# Side-chain swaps in a nanobody against Campylobacter Cas2

A tyrosine, the penultimate residue of the target chain, sits in a loop at the site considered here, which also takes in two helical stretches and a short piece of strand. The target is the CRISPR-associated endoribonuclease Cas2 from Campylobacter, and the binder is a 118-residue nanobody (VHH). All structures and effects on binding described here are computed, and none has been tested by experiment.

Target sequence: MNLIICYDVCKTKRRNKLAALLESYGLRANYSVFELDVSERIYAELKQCIARIIEPKTDKVLFYRICKTCMAKSESLGEGEIFRSPGTYV

Starting nanobody: EVQLVESGGGLVQPGGSLRLSCAASGFFGGPVLLSWVRQAPGKGLEWIGRISYLGGTKYNPSLKSLVTISRDNSKNTLYLQMNSLRAEDTATYYCARYEIIDDEFDYWGQGTTVTVSS

The two are predicted to dock like this:
Amino acid sequence: MNLIICYDVCKTKRRNKLAALLESYGLRANYSVFELDVSERIYAELKQCIARIIEPKTDKVLFYRICKTCMAKSESLGEGEIFRSPGTYV
Amino acid sequence: EVQLVESGGGLVQPGGSLRLSCAASGFFGGPVLLSWVRQAPGKGLEWIGRISYLGGTKYNPSLKSLVTISRDNSKNTLYLQMNSLRAEDTATYYCARYEIIDDEFDYWGQGTTVTVSS
């Protein structure tokens, strides 16, 4: 499945750890935005890992699921590319 | 049980190239990064770089032009390609697993020795 993960994490140590985690599962699309292609099992594991990193009182992480049809219709302007093909994380 | 076994070390002349391998057993997906670290005789550990499951790499800036890290997930194998080797590249080379959540290296191989000498 295709996911977009957006986050707002204030503390630099937690933010860097979250970014490192997300880089192991997918590609950075923007400063606080990652694009992932993962199985349901890996998605469940990722949510548990994120929960161990963030402070729920101050940090925000949003998970957007994108269907393949909607992804194919998505567009970009500037230098970015939508869902470059790094392979699927199973 | 996670195990890491390095191979491919040996004697090489200055200016030469060498590819090291690290055979990994156990699960290496999830919140971990596979890494190369070296230790020259009588010196401390020097981080070379790391690679994610999907192939994203990061390198020690001082070594970036000399090394390439790659992986083959079908063989559970990590590689370190080294070019233009010099005497100061003589070291024991380790592969290690970095655990992201706990911010630590939790498994190490026994190392393979590279000697760069005329």

Numbering runs sequentially along each chain and follows no antibody scheme. In the starting model, all three complementarity-determining regions (CDRs) engage the target. CDR1 reaches target Cys49 and Tyr89, CDR2 meets Glu23, Ser24, Tyr25 and Tyr89, and CDR3 spans the helical residues Lys17, Ala20, Leu21, Cys49, Arg52 and Ile53. Each swap is made in the nanobody and compared with the baseline, the best design up to that point.

## Gly30→Tyr

Consider a tyrosine in place of CDR1 Gly30, whose backbone hydrogen bonds to target Tyr89. Relative to the baseline, predicted affinity is lowered. The variant cannot be placed reliably on the target, so its contacts are unknown. A large, rigid ring may be hard to accommodate here.

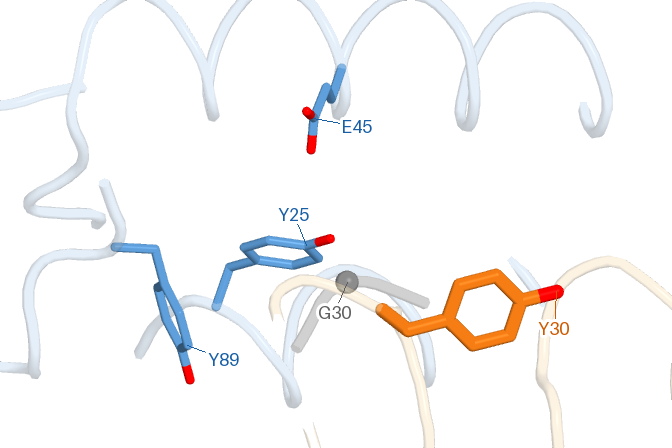
Gly30→Tyr, with the old residue in gray, the new side chain in orange and target Tyr25, Glu45 and Tyr89 in blue. In every panel, a dashed line is a polar contact in that particular model; the text goes by what most predictions agree on, which may be fewer bonds.

## Gly30→Leu

The same glycine, with its backbone bond to target Tyr89, becomes leucine. After this swap, the binder is expected to match the baseline in affinity. Leu30 lies against target Tyr25, Glu45 and Leu46, and the hydrogen bond is gone. The new packing may only repay that loss, and glycine stays.

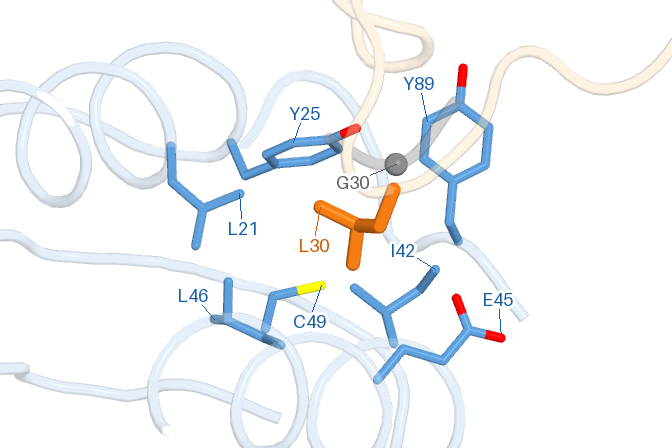
Gly30→Leu with target Leu21, Tyr25, Ile42, Glu45, Leu46, Cys49 and Tyr89.

## Ile101→Glu

Glutamate replaces CDR3 Ile101, which rests against target Cys49, Arg52 and Ile53 and hydrogen bonds through its backbone to Lys17. What this does to modelled binding is weaken it greatly. No dependable pose emerges. Although target Lys17 and Arg52 are positively charged, the side chain probably occupies a largely nonpolar spot, where a carboxylate would shed water with little compensation.

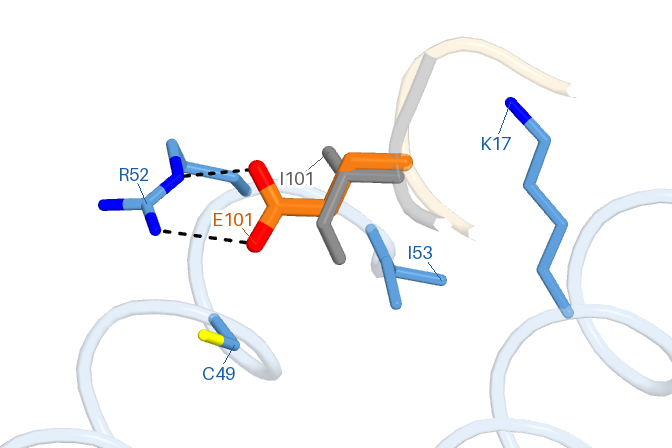
Ile101→Glu with target Lys17, Cys49, Arg52 and Ile53.

## Arg50→Gln

Arg50 in CDR2, which forms a salt bridge with target Glu23, is changed to glutamine. The variant likely binds on par with the baseline. Gln50 makes no consistent contact with the target, suggesting that the bridge adds little net stability, as is common for ion pairs near solvent. Arginine is retained.

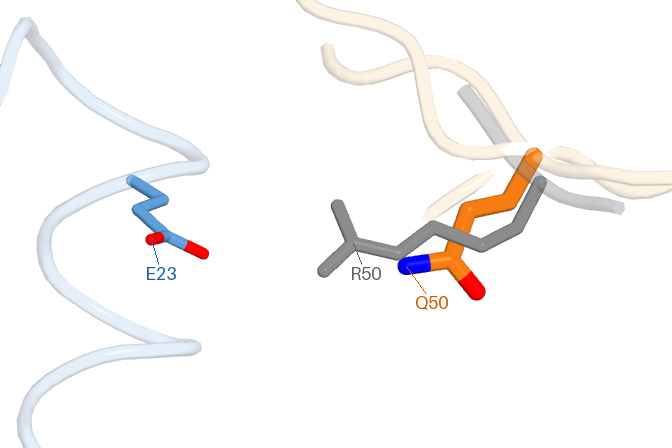
Arg50→Gln with target Glu23.

## Leu54→Arg

Arginine takes the place of CDR2 Leu54, which contacts target Tyr25 and Tyr89. Against the baseline, this variant likely ties on binding. Arg54 lies along target Ser24 and Tyr25 and hydrogen bonds to the Tyr25 backbone. Its aliphatic stem and polar tip may together substitute for the leucine, which remains in the baseline.

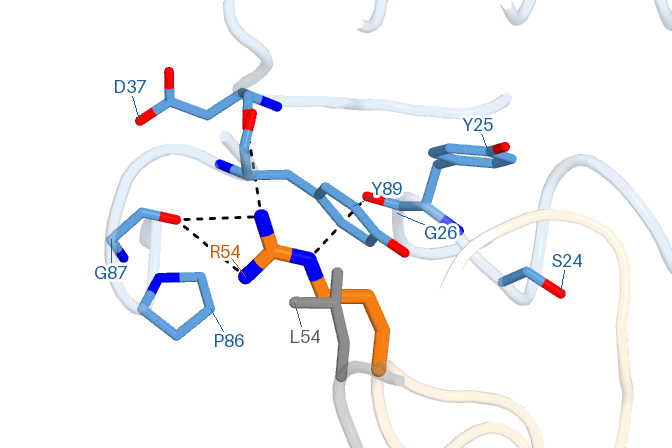
Leu54→Arg with target Ser24, Tyr25, Gly26, Asp37, Pro86, Gly87 and Tyr89.

## Leu54→Gly

This swap removes the Leu54 side chain that meets target Tyr25 and Tyr89. Assessed against the target, the variant shows a predicted loss in affinity. Its position in the complex is uncertain. Taken with the tolerated arginine, the result suggests that position 54 needs a side chain of some length, though added loop flexibility could also contribute.

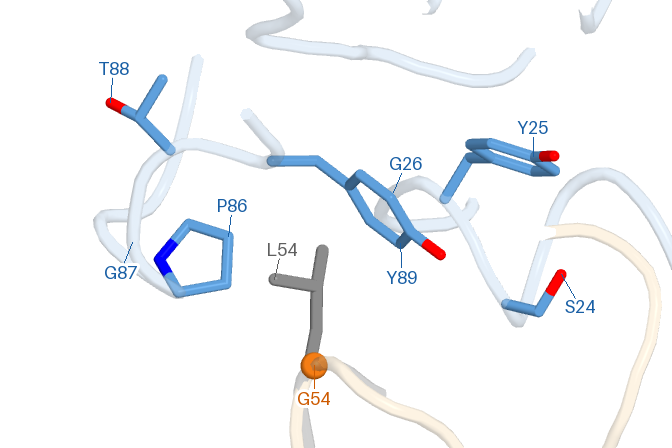
Leu54→Gly laid onto the earlier design's pose, with target Ser24, Tyr25, Gly26 and Pro86 through Tyr89.

## Ile101→Met

Consider methionine in place of Ile101, the CDR3 residue beside target Cys49, Arg52 and Ile53. Computed affinity is raised relative to the baseline. Met101 keeps the same partners and the backbone bond to target Lys17, so the contacts alone do not explain the gain. A longer, unbranched side chain may adapt more closely to this surface. The variant becomes the baseline.

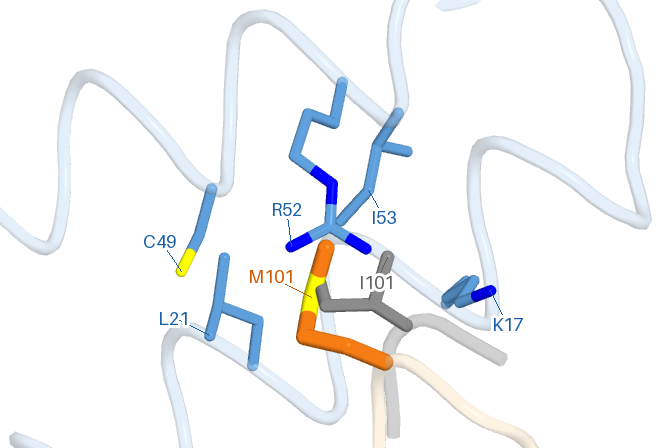
Ile101→Met with target Lys17, Leu21, Cys49, Arg52 and Ile53.

## Val32→Ala

Val32 in CDR1, which only grazes target Ser24, is shortened to alanine. After the swap, the binder is expected to lose affinity relative to the baseline. Ala32 has the same marginal contact, but the backbone bond from binder Gly30 to target Tyr89 disappears. Valine may therefore act mainly by supporting the shape of CDR1.

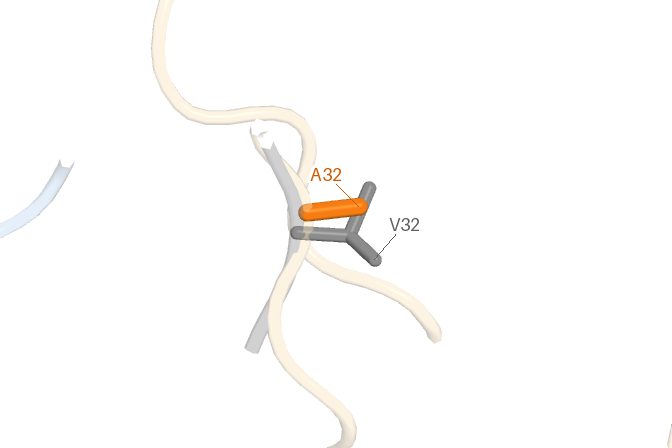
Val32→Ala, with no target residue close enough to be drawn.

## Ser52→Thr

Threonine replaces CDR2 Ser52, which in the current baseline hydrogen bonds to the backbone of target Glu23. The predicted effect is to leave binding about as it is. Thr52 sits against target Glu23 and Ser24, and binder Lys58 gains a salt bridge to Glu23, while binder Gly30 loses its bond to target Tyr89. These changes may offset one another, and the swap is not kept.

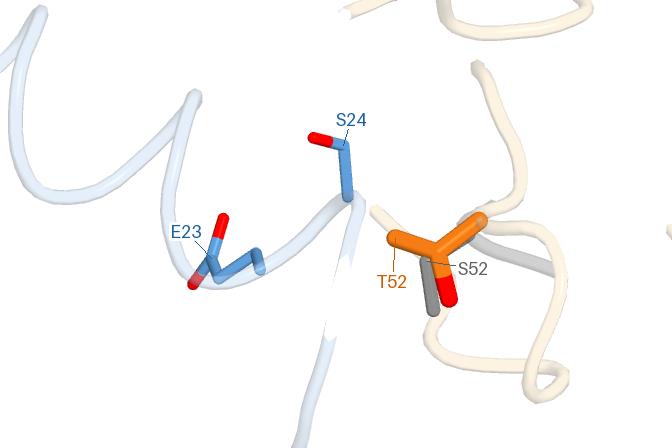
Ser52→Thr with target Glu23 and Ser24.

## Leu33→Pro

Leu33 in CDR1, which leans on target Ser24, becomes proline. The variant likely binds far more loosely than the baseline. Modelling yields no trustworthy arrangement of the complex. Proline lacks an amide hydrogen and restricts the backbone, so it may distort the end of CDR1 as well as removing the leucine contact.

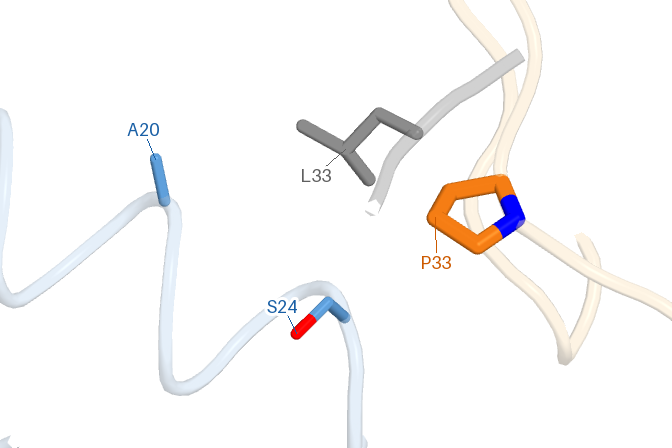
Leu33→Pro laid onto the earlier design's pose, with target Ala20 and Ser24.

## Ile100→Val

Ile100 in CDR3, in contact with target Ala20 and Leu21, is trimmed to valine. Against the baseline, the variant likely wins on binding. Val100 retains both partners, while binder Leu33 now reaches target Ala20 and binder Tyr53 loses contact with target Tyr89. The smaller side chain may let the nanobody settle closer to the helix. The baseline now carries Ile100→Val + Ile101→Met.

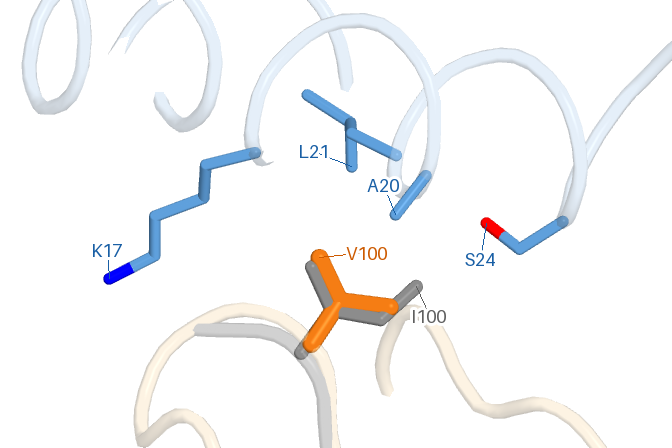
Ile100→Val with target Lys17, Ala20, Leu21 and Ser24.

## Ser52→Gly

Glycine replaces Ser52, the CDR2 residue hydrogen bonded to the backbone of target Glu23. Evaluated against the target, this variant gives a computed gain in affinity. Gly52 scarcely meets Glu23, but binder Tyr53 regains its contact with target Tyr89. Extra room or backbone freedom may help CDR2 position that ring, outweighing the lost bond. The baseline becomes Ser52→Gly + Ile100→Val + Ile101→Met.

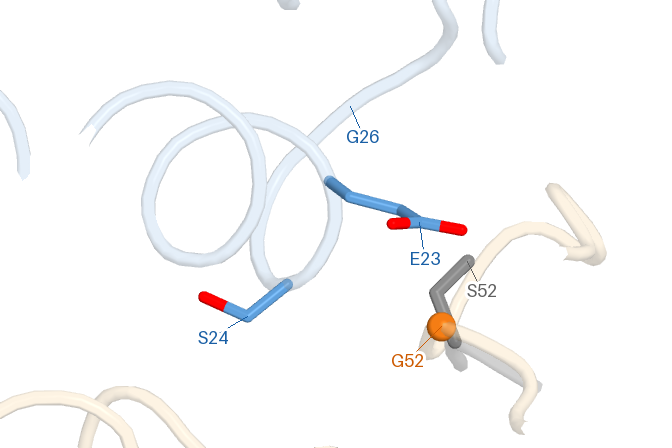
Ser52→Gly with target Glu23, Ser24 and Gly26.

## Leu33→Phe

Consider phenylalanine in place of CDR1 Leu33, which now contacts target Ala20, Glu23 and Ser24. Predicted affinity falls below that of the baseline. Phe33 meets the same residues, and backbone hydrogen bonds appear from binder Tyr53 to target Ser24 and from binder Val100 to target Lys17. However, binder Arg50 parts from target Ala20, and binder Leu54 from target Gly87. The larger ring may shift the interface at a cost that the new bonds do not cover.

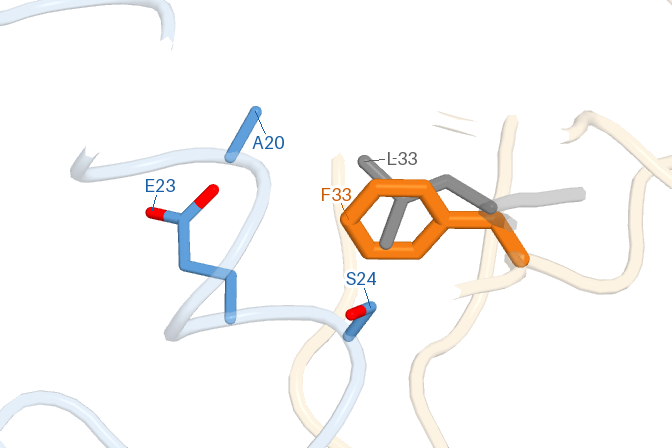
Leu33→Phe with target Ala20, Glu23 and Ser24.

## Met101→Ile

Met101 in CDR3, set against target Cys49, Arg52 and Ile53, reverts to isoleucine. After this swap, the binder is predicted to lose affinity relative to the baseline. Ile101 keeps the backbone bond to target Lys17 and the contact with Cys49, but no longer reaches Arg52 or Ile53. Since isoleucine does reach them in the starting design, methionine's advantage may lie in fitting this patch more readily in either setting.

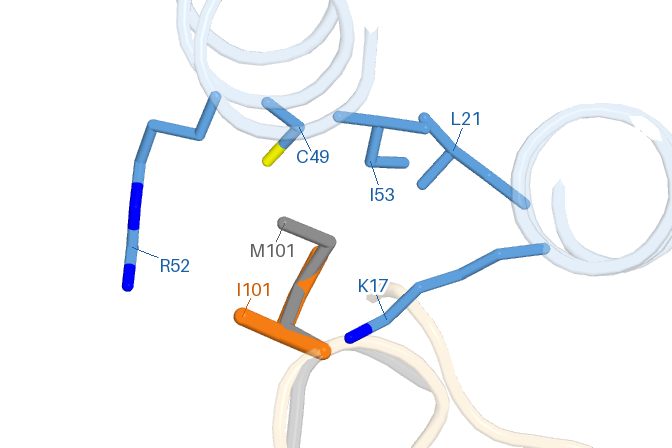
Met101→Ile with target Lys17, Leu21, Cys49, Arg52 and Ile53.

## Gly30→Ile

Isoleucine replaces CDR1 Gly30, which in this baseline only brushes target Tyr25 and Tyr89. What the swap does to predicted binding is weaken it. Ile30 engages those tyrosines no more than glycine does, so the contacts offer no explanation. A β-branched residue may constrain the loop without adding useful packing.

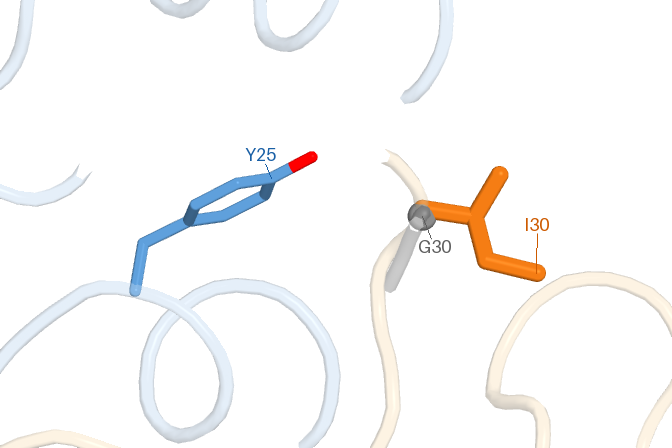
Gly30→Ile with target Tyr25.

## Gly30→Leu on the current baseline

Leucine is again placed at position 30, where glycine now lies at the fringe of target Tyr25 and Tyr89. The resulting binder is likely looser than the baseline. Leu30 makes only glancing contact with the tyrosines and lacks the packing against target Glu45 and Leu46 seen earlier. A side chain here may break even only when it finds a surface to rest on, which would explain why the same swap fares differently in two designs.

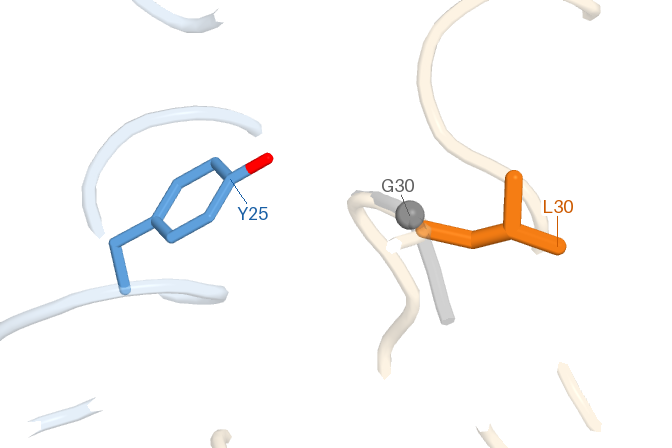
Gly30→Leu with target Tyr25.

## Val32→Ile

Val32 in CDR1, still in marginal contact with target Ser24, is enlarged to isoleucine. Against the baseline, the likely result for binding is a tie. Ile32 is equally peripheral to the interface. Alongside the alanine variant, this suggests that either branched side chain can support the loop. Valine stays.

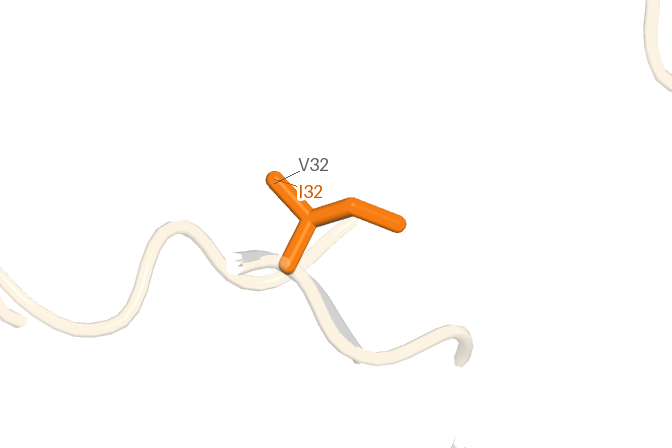
Val32→Ile, with no target residue near enough to be drawn.

## Ser52→Gly + Ile100→Val + Ile101→Met

The best design overall carries these three swaps and is predicted to bind far better than the starting nanobody.

Final nanobody: EVQLVESGGGLVQPGGSLRLSCAASGFFGGPVLLSWVRQAPGKGLEWIGRIGYLGGTKYNPSLKSLVTISRDNSKNTLYLQMNSLRAEDTATYYCARYEVMDDEFDYWGQGTTVTVSS

Its interface is modelled with confidence. In CDR1, Pro31 contacts target Leu21 and Tyr25, and Leu33 covers target Ala20, Glu23 and Ser24. In CDR2, Arg50 touches target Ala20 and forms a salt bridge with Glu23, Tyr53 meets target Tyr89 and Val90, and Leu54 lies against target Gly26, Leu27, Pro86 and Gly87. In CDR3, Val100 rests on target Ala20 and Leu21, while Met101 contacts target Cys49, Arg52 and Ile53 and bonds through its backbone to Lys17.

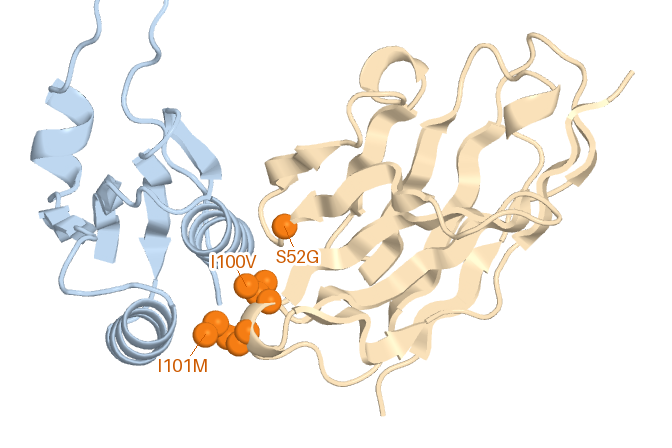
The whole final complex, with the target in pale blue, the binder in pale orange and the side chains that differ from the start as orange spheres.

## What the target asks of a binder

The predictions favor nonpolar side chains of well-matched size against the target's helices. Binder position 101 does best with a flexible methionine on target Cys49, Arg52 and Ile53. Around target Ala20, valine is preferred to isoleucine at binder position 100, and leucine to phenylalanine at position 33.

Toward the target's C-terminal loop, the models favor glycine at binder position 52, apparently helping Tyr53 meet target Tyr89, and a substantial side chain at position 54, where leucine and arginine perform alike. In CDR1 they favor keeping glycine at position 30 and valine or isoleucine at position 32. Polar contacts are a poor guide on their own: the salt bridge to target Glu23 appears dispensable, and added hydrogen bonds can accompany weaker predicted binding.

The largest predicted penalties come from glutamate at binder position 101 and proline at 33. The predictions also argue against adding bulk at 30 or 33 and against cutting back the side chains at 32 or 54.